Target, a MepB family protein from Rhodococcus sp. KBS0724: MSSSLPMNADGCTWSTPIPEPEGTVYRRAKTTPTKLGQFVTLWQRSDAGPIRPFDVSDGVELFVVEVYNEEQLGHFIFPVDALVRRGVVSTDFAGGKRAIRVYPPWVTPTSAQALKTQSWQLEFFRPTLCN

Starting binder, a nanobody (VHH): QVQLQESGGGLVQAGGSLRLSCAASGSISSFNSMDWDRQAPGKQRELVATINSPGLTYYADSVKGRFTISRDNAKNTVYLQMNSLKPEDTAVYYCNAFRITSSARIEYYWGQGTQVTVSS

Predicted structure:
């Protein structure tokens, strides 16, 4: 039924360092009452202008999105090029999104579009199982 | 039931190199991530290197620039190239992986470990 899992120094059964190189944006996603998955804002504040999506010229290399439920914790570690390909990070300030929905593995979307989104997002997922 | 087998450990002098292999009994393309951990005597297990499905890699600070994780999907094998080895790299090295199934479960896999000993 179950198997023994290795433990790290923090007592977690599976862990990886959260990358924090220069050019990393960290966000914690939020659960919303009416939709599956979690909501996360990914915008920049302009000095004199409105909120905008991140752009390639912002120099961000990684977007780390913490996700959770009552028992599980994990992170999506998105390289900027993955978010550009998916229209989340803009190029030359064209396109982009100020927020996205992320679908951790413990969520089962029912729509075809949400399943497609989860499929590519999960390629960048790392679980953390801590007590 | 995929099994992982490490090989390539041994005794090496400081400054030397070793290449560890982790052979899987099934396709590694189904894994979301494969990792190398290590545990030295009297110390806690630590993550050394990881490679995810798209090929993004992360390394512990203590090994950056000296170790390289790579994979060969055709051989179902993940490698750890360890260069400029130091006595403090002495440890048992473990290959680990996880997979997210279609039923939204996380399956974990681990090997038995291979000893690396770096003499001064």
């Amino acid at each position: 039924m179950s198997s023994s899992l290795p433990m790290n120094a923090d007592g977690c059964t599976w862990s990886t360092p959260i990358p924090e190189p220069e050019g990393t944006v960290y966000r914690r996603a939020k659960t919303t009452p009416t939709k599956l998955g979690q909501f996360v804002t990914l915008w920049q504040r302009s000095d004199a202008g409105p909120i905008r999506p991140f752009d390639v010229s912002d120099g961000v290399e990684l977007f780390v999105v913490e996700v959770y439920n009552e028992e599980q914790l994990g992170h999506f570690i998105f390289p900027v090029d993955a978010l550009v390909r998916r229209g989340v990070v803009s190029t030359d300030f064209a396109g982009g999104k100020r927020a996205i929905r992320v679908y951790p593995p413990w969520v089962t979307p029912t729509s075809a579009q949400a399943l497609k989104t989860q499929s590519w997002q999960l390629e960048f997922f790392r679980p953390t199982l801590c007590n | 039931q995929v099994q992982l087998q490490e090989s390539g450990g041994g005794l090496v002098q400081a400054g030397g190199s070793l290449r560890l292999s982790c052979a899987a009994s099934g396709s590694i393309s189904s894994f979301n991530s494969m990792d190398w951990d290590r545990q030295a005597p009297g110390k806690q297990r630590e993550l050394v290197a990881t490679i995810n499905s798209p090929g993004l890699t992360y390394y512990a600070d203590s090994v950056k620039g000296r170790f390289t994780i790579s994979r060969d999907n055709a051989k179902n094998t993940v490698y750890l190239q360890m260069n400029s080895l130091k006595p403090e790299d002495t440890a048992v090295y473990y290959c680990n992986a996880f997979r997210i199934t279609s039923s939204a479960r996380i399956e974990y896999y681990w090997g038995q470990g291979t000893q690396v000993t770096v003499s001064s």

The site spans the target's N-terminal loops, including W14, a helical turn at L122 to F124, and a strand running from F125 to P127. Binder residues S33, D35 and T50 make polar contacts with the target's R126, while CDR3 rests against its W14, P127 and their neighbours. Numbering is sequential along each chain, without an antibody scheme.

All structures and effects here come from structure prediction, with no binding measured. Each round mutates the binder and compares it with the reference, the best design so far.

What does N52R do in CDR2? It ranks far worse, and the starting design remains the reference. N52 only grazes the target's E123 and F124, yet with arginine the binder cannot be placed reliably. The long, positive side chain may be crowded or repelled near the target's R126, though the old contacts do not settle this.

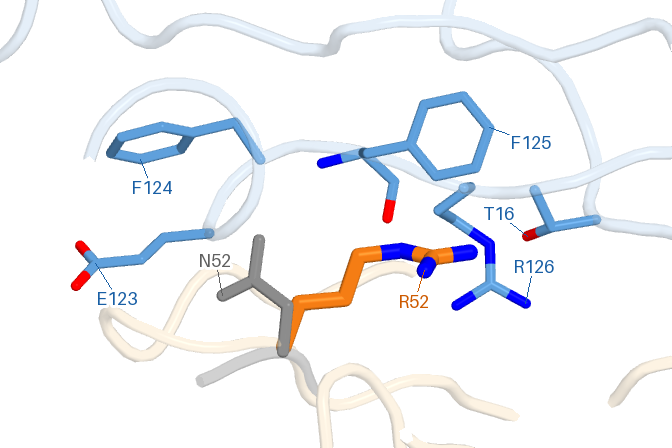
N52R is overlaid on the earlier pose near target E123, F124 and R126, with the old side chain gray, the new one orange and target residues blue. Here and below, any dashes link polar atoms that lie close in one sampled model; the text counts only contacts that most of the models share.

How does D35Y fare in CDR1? The mutation is predicted to destabilize the complex severely and is dropped. Binder D35 lies against the target's W14 and forms a salt bridge with its R126. Tyrosine removes the charge and adds a bulky ring, either of which could explain why no dependable pose emerges.

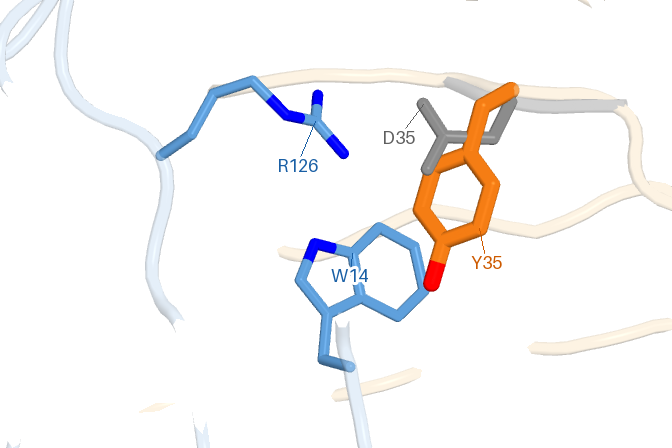
D35Y is overlaid on the earlier pose beside target W14 and R126.

What about D35M/Y108L? The pair comes out far behind in the prediction, leaving the reference unchanged and the binder's placement uncertain. Methionine cannot form the salt bridge to target R126, and leucine replaces a CDR3 ring that lay against the target's L5, W14, P127 and L129. Their separate costs are unknown.

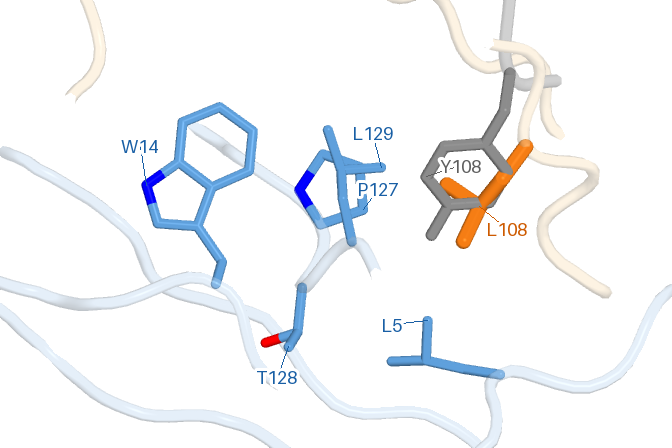
Y108L is shown with target L5, W14, P127 and L129.

Where does N32Y leave the design? It ranks much worse and is discarded. N32, in CDR1, hydrogen bonds to the backbone of the target's L122, and the variant has no trustworthy pose. A small amide probably reaches that backbone in a way the much longer tyrosine cannot.

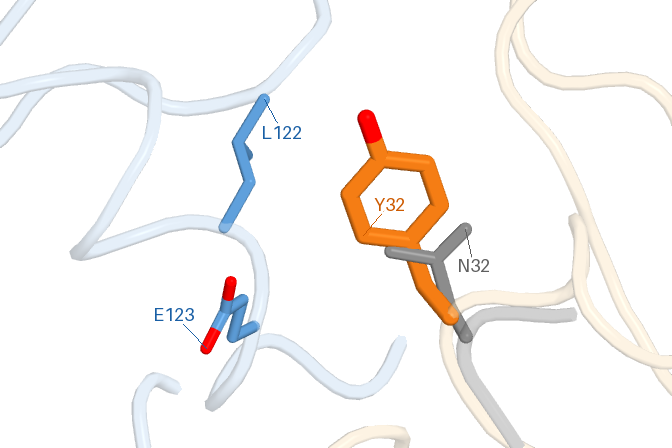
N32Y is shown beside target L122 and E123.

How does CDR3 respond to F98M? This mutation is expected to hurt greatly, so F98 stays. Its ring sits against the target's W14, R126 and P127, and with methionine the docking becomes uncertain. Methionine is also hydrophobic, which suggests that the flat, rigid shape of phenylalanine matters here.

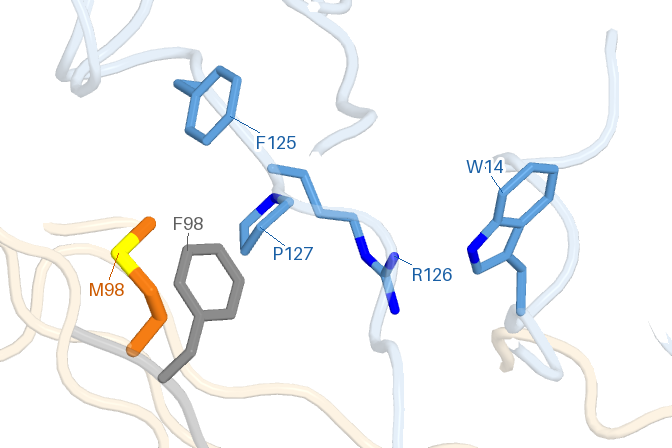
F98M is shown among target W14, R126 and P127.

And F98D at the same position? It too falls far behind in the prediction and is set aside, with no reliable pose. Aspartate could in principle pair with the target's R126, but it offers little surface to W14 and P127. Burying a charge in place of a ring is probably costly.

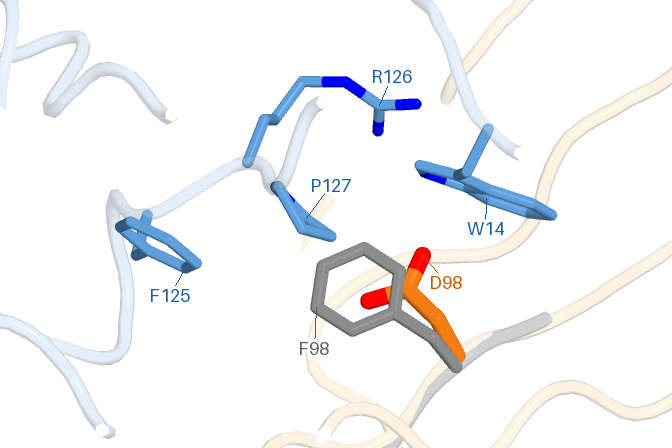
F98D is overlaid on the earlier pose among target W14, R126 and P127.

What follows from S53R/Y108W? The pair ranks better and becomes the reference. In CDR2, S53 had no lasting contact, whereas R53 lies along the target's E123 and forms a salt bridge with it. W108 keeps tyrosine's contacts with target L5, P127 and L129 but loses W14. The new charge pair is a plausible source of the gain, although neither mutation is tested alone.

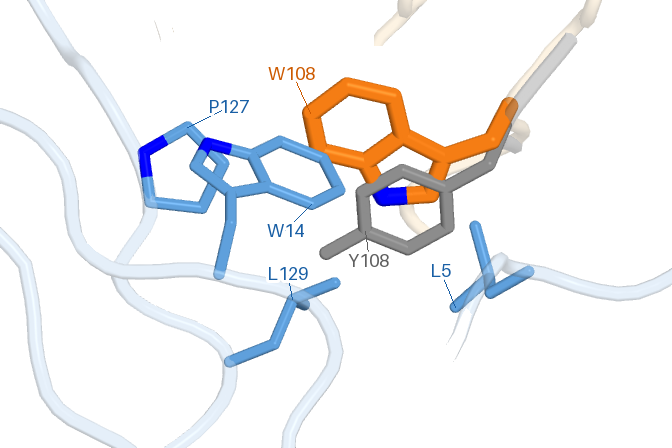
Y108W is shown with target L5, W14, P127 and L129.

What is the effect of A104E in CDR3? It ranks worse, and the reference holds. Alanine just brushes the target's P105, while glutamate hydrogen bonds to its T108. However, the binder shifts, and its R45, L47 and W108 lose contact with target P6, T16 and L5, respectively. The new bond apparently does not repay the packing lost elsewhere.

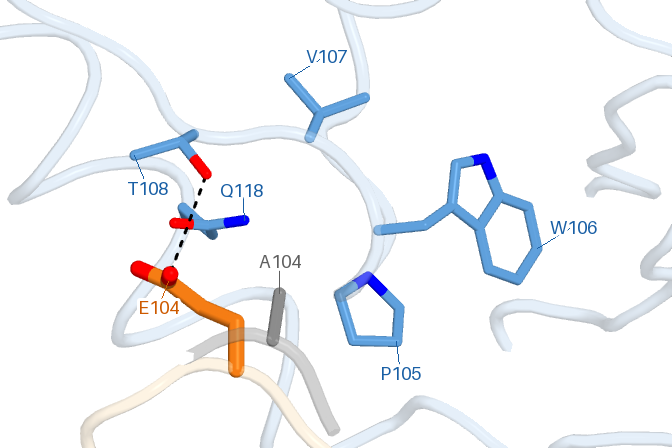
A104E is shown near target P105, T108 and Q118.

How does S33R/D35E compare? It is predicted to destabilize the complex greatly and is not kept. Binder S33 hydrogen bonds to the target's R126, the same arginine that D35 pairs with. The mutations bring a positive charge close to it and lengthen its acidic partner. Either could disturb the arrangement, and the prediction finds no convincing placement.

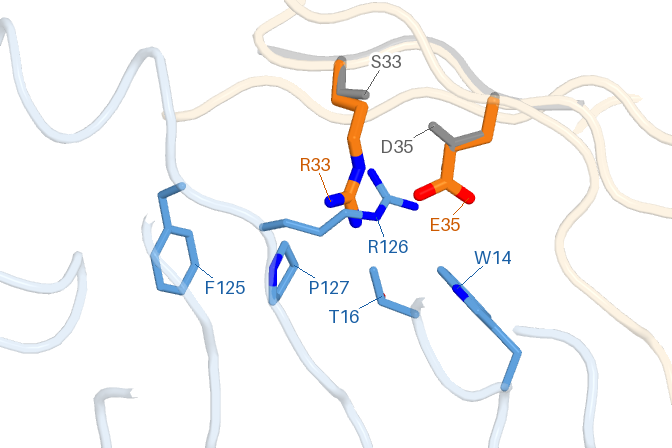
S33R/D35E is overlaid on the earlier pose around target W14 and R126.

What happens with A104L? It comes out ahead in the prediction and joins S53R/Y108W in the reference. Where alanine hardly reached the target's P105, leucine rests against its T108 and Q118. Even these polar residues have carbon surfaces to pack against. Set beside the glutamate result, this suggests that the position benefits from added size when the side chain is nonpolar.

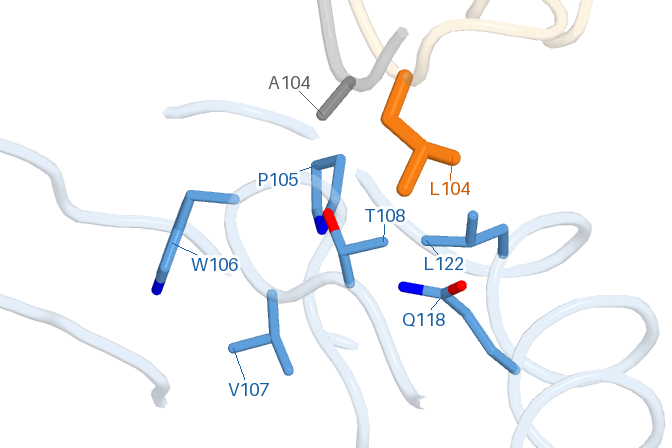
A104L is shown near target P105, T108 and Q118.

Nearby in CDR3, what does I106F do? It is expected to hurt badly, so isoleucine is retained. I106 sits against the target's P127, and the phenylalanine variant cannot be docked with any certainty. Aromatic rings often pack well on proline, but this spot may need the compact, branched shape of isoleucine.

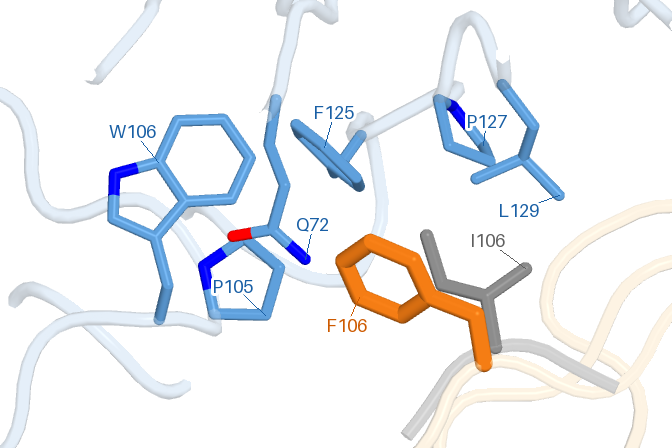
I106F is shown near target P105, F125 and P127.

How does R53H/I106L turn out? It ranks far worse, and both mutations are dropped. Histidine is shorter than arginine and mostly neutral, so it is a poor substitute in the salt bridge to target E123. Leucine moves the branch point of the side chain facing target P127. The pose is unreliable, and the loss cannot be assigned to either mutation.

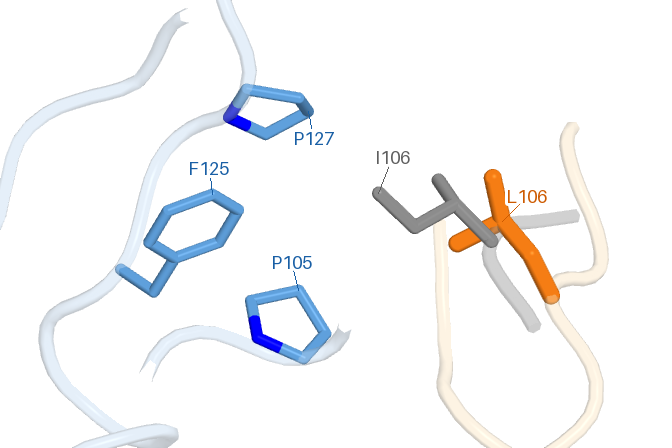
I106L is overlaid on the earlier pose near target P105, F125 and P127.

What comes of T50W/W108F? The pair is predicted to stabilize the complex and is carried forward as the new reference. In CDR2, W50 trades threonine's hydrogen bond to the target's R126 for packing against both R126 and I77. F108 keeps target P127 and L129 and regains W14.

Binder D35 and F98 also gain contact with W14, and I100 with the target's F125, while binder W110 loses P6. The smaller ring at 108 may let the binder settle around W14 as W50 covers more surface, but the credit belongs to the pair.

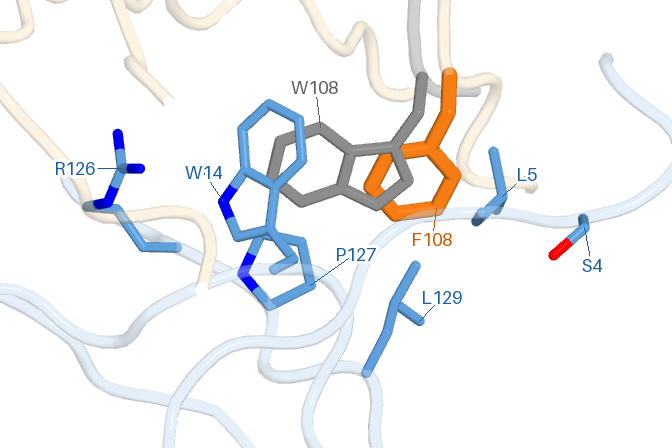
W108F is shown with target W14, P127 and L129.

What does D35N change? The variant comes out far behind in the prediction, so D35 remains. Aspartate touches the target's W14 and pairs with its R126, whereas asparagine keeps no consistent contact with the target. Since the two side chains are nearly the same size, the negative charge appears to be essential.

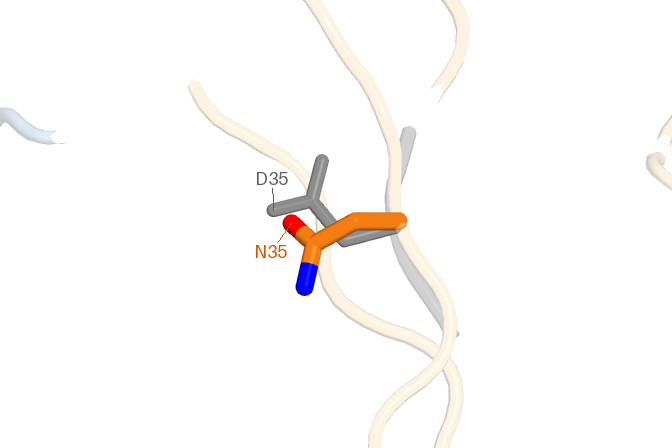
D35N is shown with the old binder overlaid on the new pose, and no target residue is close enough to draw.

How does the complex take Y58L/F98W? The pair ranks far worse and is left behind. The binder moves: position 58 in CDR2 leaves the target's P17 and I18 for T128 and L129, and position 98 leaves W14, R126 and P127 for I77 and F124. Binder D35, W50 and P54 lose target W14, I77 and F124, respectively. Tryptophan may be too large for phenylalanine's place, though losing the ring at 58 could also contribute.

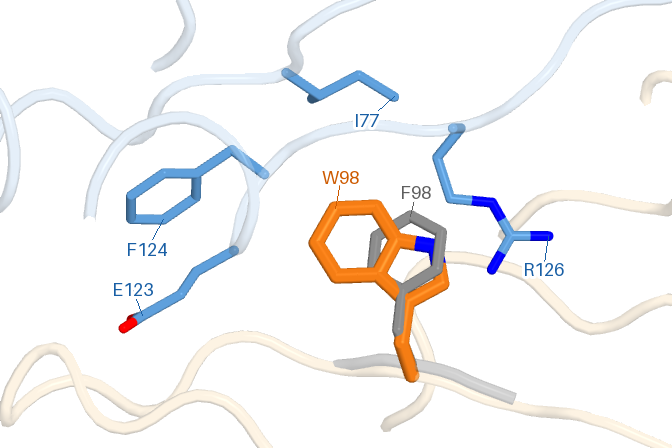
F98W is shown near target I77, F124 and R126, with the old binder overlaid on the new pose.

What is the result of D35E/N52S? It is expected to hurt considerably, and the reference stands. E35 keeps the salt bridge to the target's R126 but loses W14, while S52 only skims E123 and no longer F124. The pose shifts, bringing binder W110 back onto target P6. Charge alone may not suffice at 35, as glutamate's extra length could displace the binder, but N52S may share the blame.

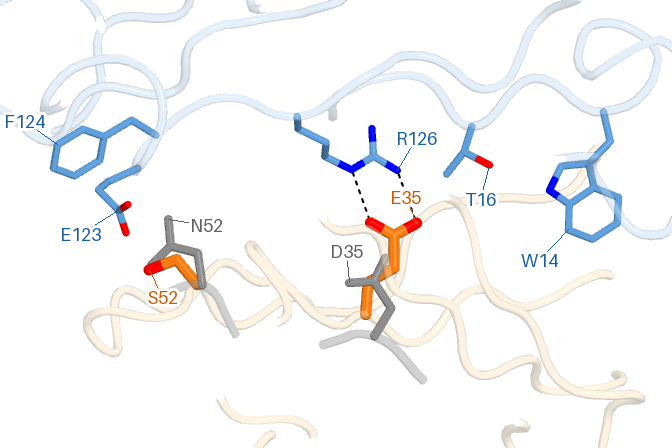
D35E/N52S is shown with target W14, E123, F124 and R126.

What does W50T/P54F do in CDR2? It ranks much worse and is not adopted. T50 restores the hydrogen bond to the target's R126 but gives up tryptophan's packing on R126 and I77. F54 touches target E123 and F124, just as proline did. Binder Y58 picks up target L62 and I77, while L104 loses T108 and Q118, and I106 loses P105. Threonine served in earlier references, so losing proline's rigidity may be part of the cost, although the mutations are not separated.

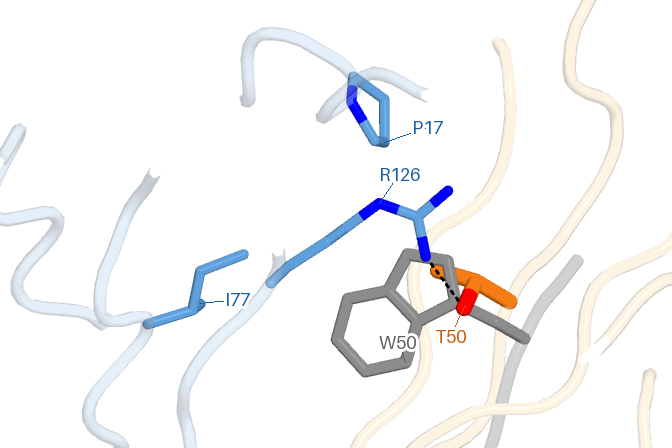
W50T is shown with target P17, I77 and R126.

The best design overall carries T50W/S53R/A104L/Y108F. It ranks far better than the start, and its interface is predicted with confidence.

Final sequence: QVQLQESGGGLVQAGGSLRLSCAASGSISSFNSMDWDRQAPGKQRELVAWINRPGLTYYADSVKGRFTISRDNAKNTVYLQMNSLKPEDTAVYYCNAFRITSSLRIEFYWGQGTQVTVSS

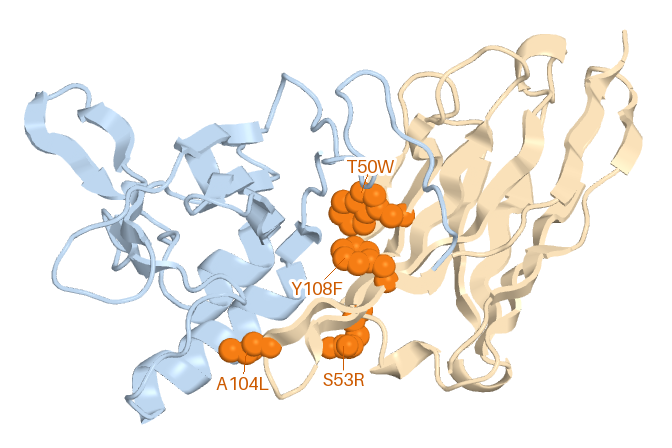
The final complex is shown with the target pale blue, the binder pale orange and the side chains that differ from the start as orange spheres.

The predictions favor a binder built around the target's R126, W14 and P127. R126 is met by a short acid at binder position 35, a small hydrogen bonding residue at 33, and rings at 50 and 98. Phenylalanine at 98 and 108 covers W14 and P127, with isoleucine at 106 alongside P127. Toward the target's helical residues, the favored binder has N32 for the L122 backbone, R53 for E123, P54 against E123 and F124, and a nonpolar L104 against T108 and Q118. Support for W50, R53 and F108 comes only from paired mutations.

The predictions argue against removing the charge at 35, replacing phenylalanine at 98, placing glutamate at 104, or introducing bulky side chains at 32, 52 and 106. Lengthening the acid at 35 also looks risky, though it is only tried in pairs. They favor extending nonpolar packing and complementary charge at the edges of the site while preserving the close fit around R126 and W14.